A nanobody against a Salmonella tetratricopeptide repeat protein

The surface this nanobody covers is formed by several helices and connecting loops of a tetratricopeptide repeat protein from Salmonella enterica. Tyrosine, tryptophan, phenylalanine and histidine rings lie there among acidic and neutral polar side chains. Every complex described here is a computed model, and every outcome is a prediction rather than a measurement.

Target sequence: NILGYFYLNGKRGIKRDLQKGVQWYELAAAQGNADALINLGEIYYSGTQAPLDYARAFEFFDRAAKMGKSRALNYLAWMYTNGQFVDTDCRKAAELFAQGRTSFADDPHFQVTCEKDRQARAEAVAMREK

Starting nanobody: QVQLVESGGGSVQAGGSLRLSCAASGSTFSINAMGWFRQAPGKEREGVAALITDTGATYYADSVKGRFTVSLDNAKNTVYLQMNSLKPEDTALYYCAADLNKVPFLYFPSLIRYWGQGTQVTVSA

Numbering runs sequentially along each chain, without an antibody scheme. The nanobody's CDR2 loop lies against target D107, P108, H109 and V112, while CDR3 spreads from target E42 and Y45 across Y75 and W78 to H109. All changes are in the binder, and the residues they touch are the target's. Changes carry forward only when a variant becomes the running best.

Round 1 applies K102G, S110D and I112V to the starting design. In CDR3, K102 rests on H109 and hydrogen-bonds through its backbone to N82, S110 bonds to E42, and I112 grazes T48. The modelled interaction gets weaker. No reliable pose emerges, though an aspartate beside the target's acidic E42 may be repelled.

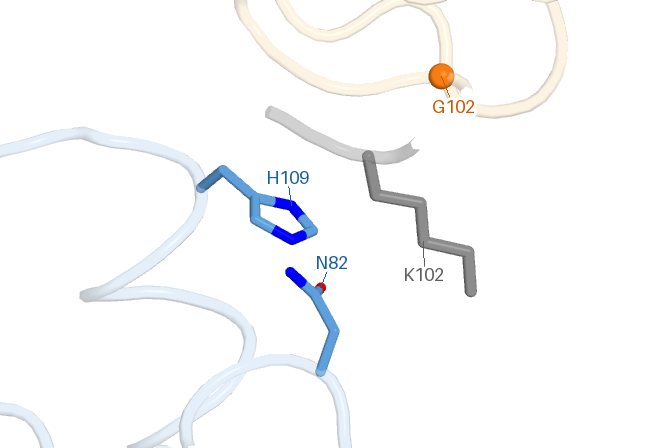
K102G beside target N82 and H109, with the old side chain gray, the new one orange and target residues blue. In every panel, a dashed line is a polar contact in that particular model; only those that persist from model to model count as bonds in the text.

Round 2 tries K102R and I112Y, enlarging the lysine on H109 and the isoleucine near T48. The variant comes out behind in the prediction. Its placement is uncertain, so contacts offer no explanation.

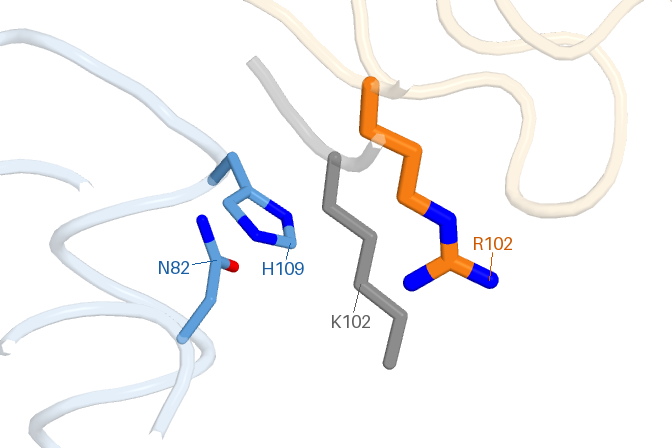
K102R with target N82 and H109.

Round 3 makes T55S and Y59G in CDR2. T55 bonds to H109 and touches V112, while Y59 lies over D107 and P108, bonding to D107 and the H109 backbone. The calculation disfavors the pair and settles on no clear pose. Removing the tyrosine ring plausibly takes away much of this loop's support.

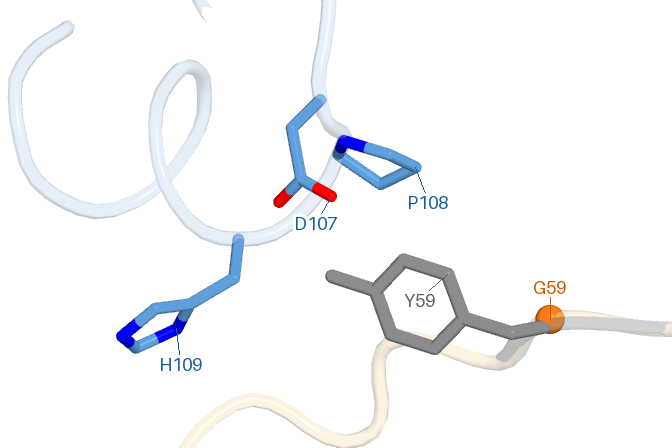
Y59G, laid onto the earlier design's pose, with target D107, P108 and H109.

Round 4 combines F108I and S110G in CDR3, replacing a ring that lies against Y75 and W78 and the serine bonded to E42. The modelled interaction weakens. There is no dependable pose, but a short, branched side chain may cover the target's rings poorly.

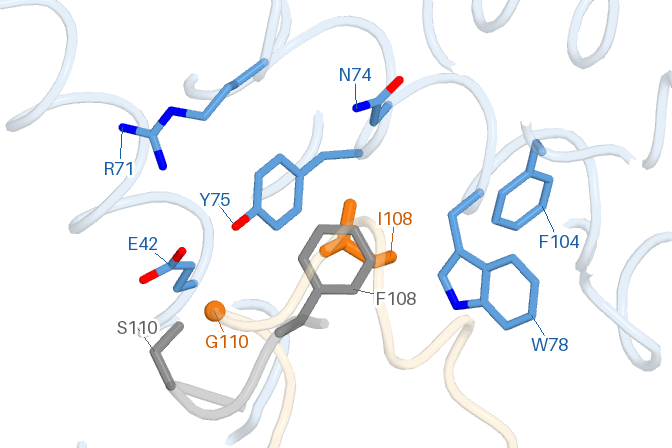
F108I and S110G near target E42, Y75, W78 and F104.

Round 5 brings F108M, again at the ring on Y75 and W78, and R113S, at a CDR3 arginine that touches T48 and bonds to the G47 backbone. The variant falls behind in the prediction, with its position unresolved. Losing either the flat ring or the arginine's reach could be responsible.

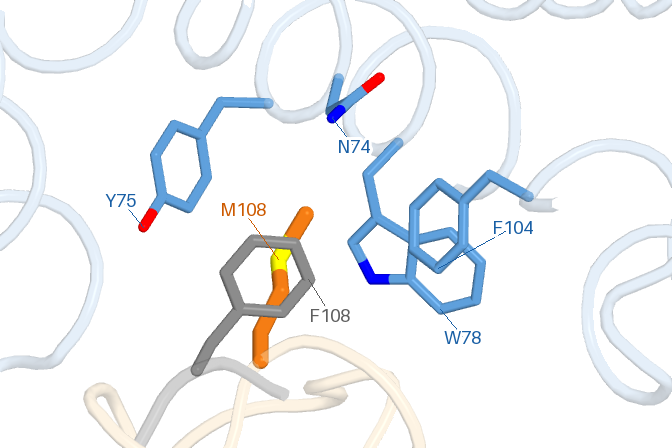
F108M with target N74, Y75, W78 and F104.

Round 6 pairs F108Y with S110A, revisiting the contacts with Y75, W78 and E42. The modelled interaction gets much stronger, and this variant replaces the starting design as the running best. Y108 keeps the aromatic packing and adds a hydrogen bond to W78. A110 gives up its bond and only brushes E42 and S46, while binder N101 gains a bond to Q84. A ring with a polar tip seems to suit this patch, although the alanine may share the credit.

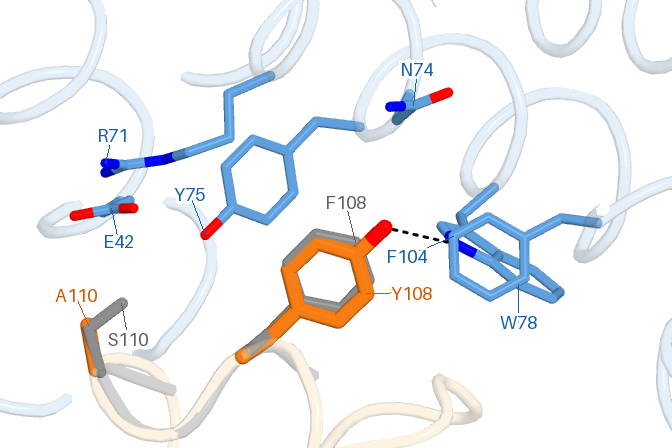
F108Y and S110A near target E42, Y75, W78 and F104.

Round 7 introduces Y59F, at the tyrosine bonded to D107, and P104V, at a CDR3 proline resting on W78. The calculation strongly disfavors them. The nanobody shifts: F59 only skims H109, V104 moves to Y45 and S46, and binder I52 and T55 lose their hold on H109. Binder Y107 now meets W78 and D107. The hydroxyl, the proline's rigidity or both probably help maintain the earlier arrangement.

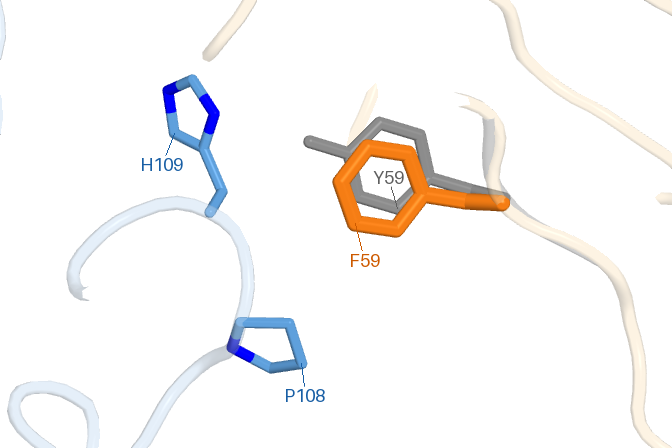
Y59F with target P108 and H109, the old binder laid onto the new pose.

Round 8 makes D54L in CDR2 with L100T and K102N in CDR3. D54 lightly touches H109, L100 grazes S46, L52 and Y54, and K102 lies against N82 and H109. The variant comes out behind in the prediction. N102 adds bonds to N82 and T113 but leaves H109, T100 has no lasting contact, and L54 just reaches K116. The added bonds apparently do not repay the lost packing.

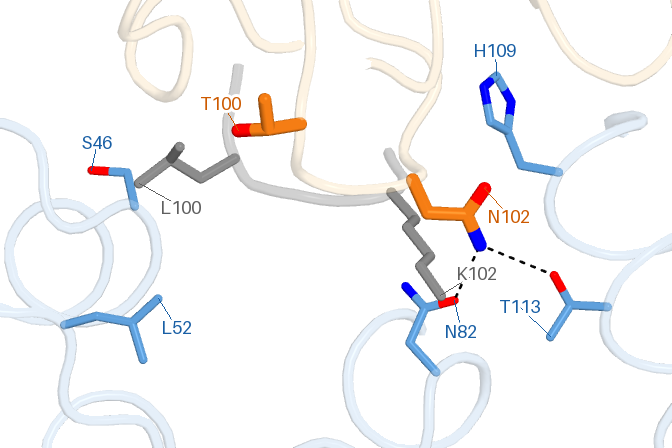
K102N and L100T with target S46, L52, N82, H109 and T113.

Round 9 tests F29S in CDR1 with F105I and I112V in CDR3. Neither phenylalanine touches the target consistently, and I112 only brushes T48. The calculation favors the variant, which becomes the running best. The new residues are just as peripheral, though binder R113 gains packing against G47. The contacts explain little here, and an indirect effect on loop shape is possible.

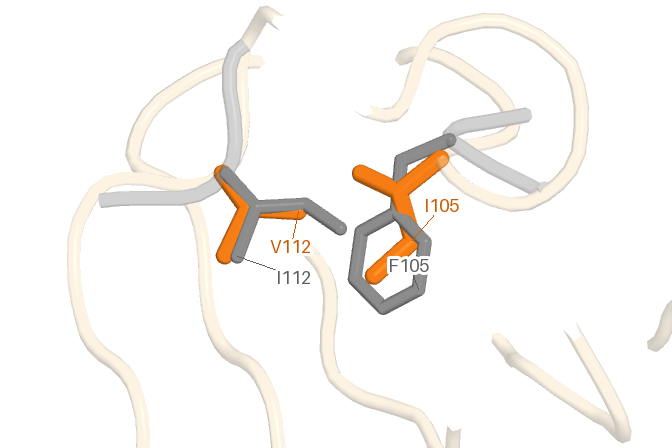
I112V and F105I, with no target residue close enough to be drawn.

Round 10 makes I52N, where CDR2 presses on H109, and L111M, where CDR3 meets Y45 and Y75. The modelled interaction gets much weaker. Yet N52 adds a bond to H109, and M111 keeps both tyrosines while reaching E42 and S46. Binder K102 touches N82 but loses its backbone bond there, which suggests that the new contacts come with a poorer fit nearby.

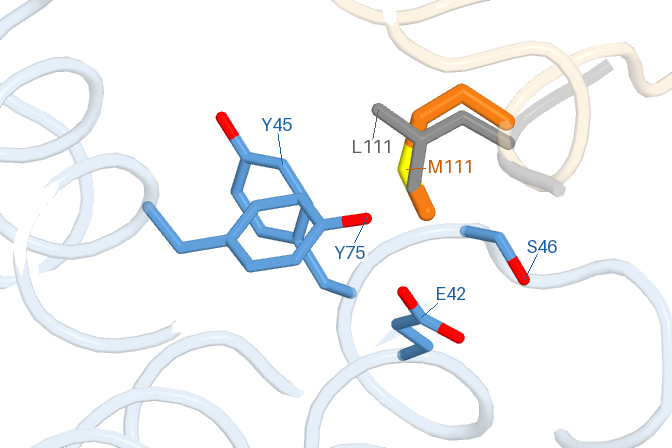
L111M with target E42, Y45, S46 and Y75.

Round 11 combines A57E, V103W and P104V. In CDR2, A57 sits against P108 and H109, and in CDR3, V103 and P104 both lie on W78. The variant comes out far behind in the prediction and has no trustworthy pose. Larger side chains may crowd these close contacts, and losing the proline may loosen the loop.

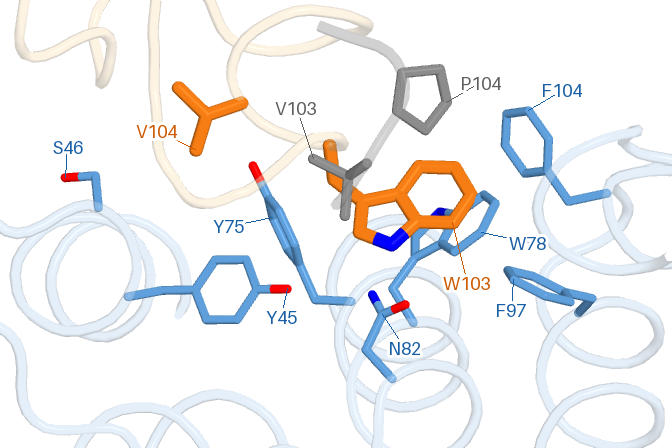
V103W and P104V, laid onto the earlier design's pose, near target Y45, Y75, W78 and N82.

Round 12 tries V103A and L111Q, at the valine on W78 and the leucine on Y45 and Y75. The pair is strongly disfavored by the calculation. A103 still touches W78, but Q111 leaves the tyrosines for S46. Binder Y108 also loses packing against F104, as does R113 against G47. Offering less nonpolar surface to the target's rings is a likely cause.

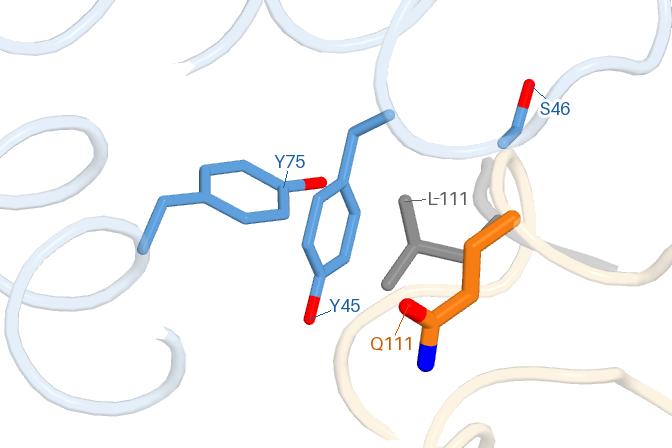
L111Q with target Y45, S46 and Y75.

Round 13 makes K102R and L111K. K102 rests on H109, with backbone bonds to it and N82, and L111 lies against Y45 and Y75. The modelled interaction gets weaker. R102 keeps the N82 bond and H109 packing but loses the H109 bond, while K111 turns to E42 and S46. A positive charge near the glutamate seems not to make up for these losses.

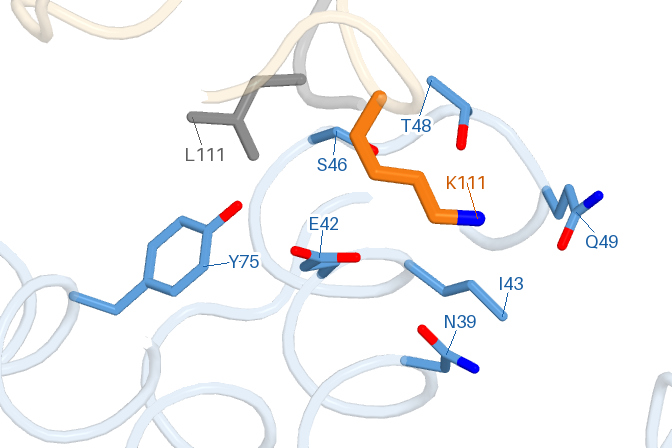
L111K near target E42, S46, T48 and Y75.

Round 14 pairs D99G, at a CDR3 position with no persistent target contact, with K102Q, at the lysine spanning N82 and H109. The variant comes out ahead in the prediction and becomes the running best. Q102 keeps both backbone bonds, lies against both partners and adds a bond to Q84, while binder L100 settles onto L52. Glutamine may combine the right length with a useful amide, though the glycine could also help by letting the loop adjust.

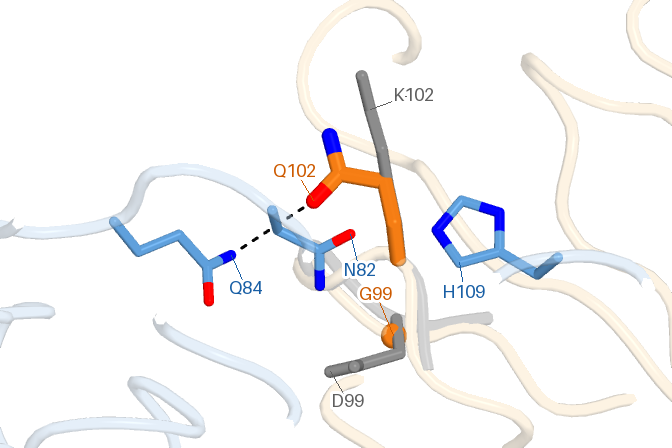
K102Q and D99G with target N82, Q84 and H109.

Round 15 introduces Q102G and A110S. The glutamine engages N82, Q84 and H109, whereas the alanine only skims E42, S46, T48 and Y75. The modelled interaction becomes much weaker, and the binder cannot be placed with confidence. Losing the glutamine side chain is a plausible cause, but the restored serine may contribute.

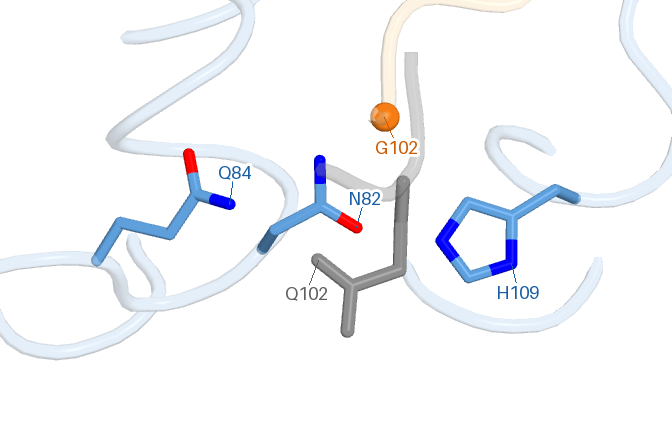
Q102G with target N82, Q84 and H109.

Round 16 makes L100G and Y107F, at CDR3 residues resting on L52 and F104 respectively. The calculation disfavors the variant. F107 stays on F104, but G100 merely grazes Y54. Binder N101 trades its Q84 bond for backbone bonds to N82 and Q84, and Q102 loses its Q84 bond and H109 packing. Consecutive glycines at binder positions 99 and 100 may leave this stretch too flexible.

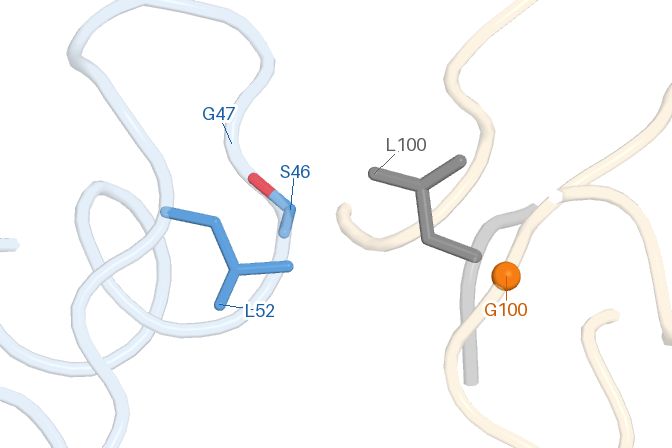
L100G with target S46, G47 and L52.

Round 17 tests T55I and N101H. T55 bonds to H109, and N101, in CDR3, bonds to Y54, Q84 and the Y45 backbone. The prediction puts this variant far behind. I55 touches H109 and V112 without the bond, and H101 lies against Y54 and L52 but no longer bonds to Y54. Binder A57, Y59 and L100 each lose packing. Compact polar side chains probably fit these sites better than bulkier ones.

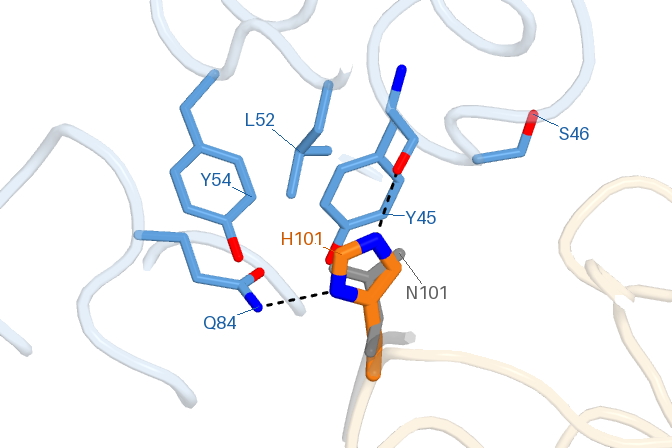
N101H with target Y45, L52, Y54 and Q84.

Round 18 combines Y59F, Y107D and R113T. Y59 bonds to D107, Y107 lies on F104, and R113 holds the target loop at G47 and T48. The modelled interaction gets much weaker. F59 keeps its packing without the bond, the new aspartate has no stable contact, and the threonine touches T48 but bonds to the S46 backbone instead. Any of these could matter, although both variants carrying Y59F fare very poorly, hinting that the hydroxyl is useful.

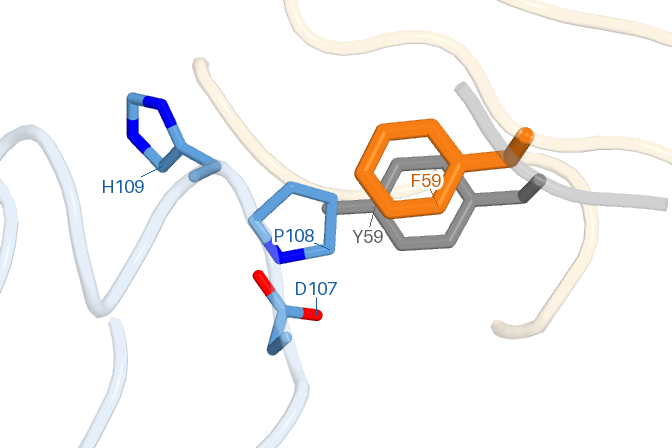
Y59F with target D107, P108 and H109.

The best design overall is the one from round 14, which comes out far ahead of the start in the prediction and has a confidently modelled interface. It carries F108Y and S110A from round 6, F29S, F105I and I112V from round 9, and D99G and K102Q from round 14.

Final nanobody: QVQLVESGGGSVQAGGSLRLSCAASGSTSSINAMGWFRQAPGKEREGVAALITDTGATYYADSVKGRFTVSLDNAKNTVYLQMNSLKPEDTALYYCAAGLNQVPILYYPALVRYWGQGTQVTVSA

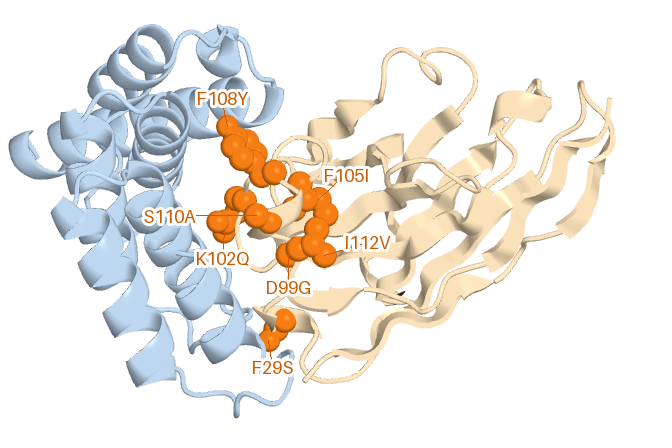
The whole final complex, with the target pale blue, the binder pale orange and side chains that differ from the start as orange spheres.

Because every round combines changes, the preferences of single positions remain inferences. In CDR3, the predictions favor covering the target's Y45, Y75, W78 and F104 with nonpolar and aromatic side chains: binder V103, P104, Y107, L111 and Y108, the last also bonding to W78. They favor neutral amides beside these, with binder N101 bonding to Y54 and Q84 and Q102 spanning N82, Q84 and H109. Binder L100 and R113 hold the target loop from G47 to L52, and alanine is the preferred residue tried at binder position 110. In CDR2, they favor I52 and a small A57 against target H109, with hydroxyls on T55 and Y59 to bond to H109 and D107.

The predictions disfavor designs that remove the ring at binder position 108, replace L111 or P104, drop those CDR2 hydroxyls, enlarge N101, or put glycine at 100 or 102. They also tend to disfavor new hydrogen bonds gained at the expense of existing contacts, and to favor those added while the surrounding packing stays intact.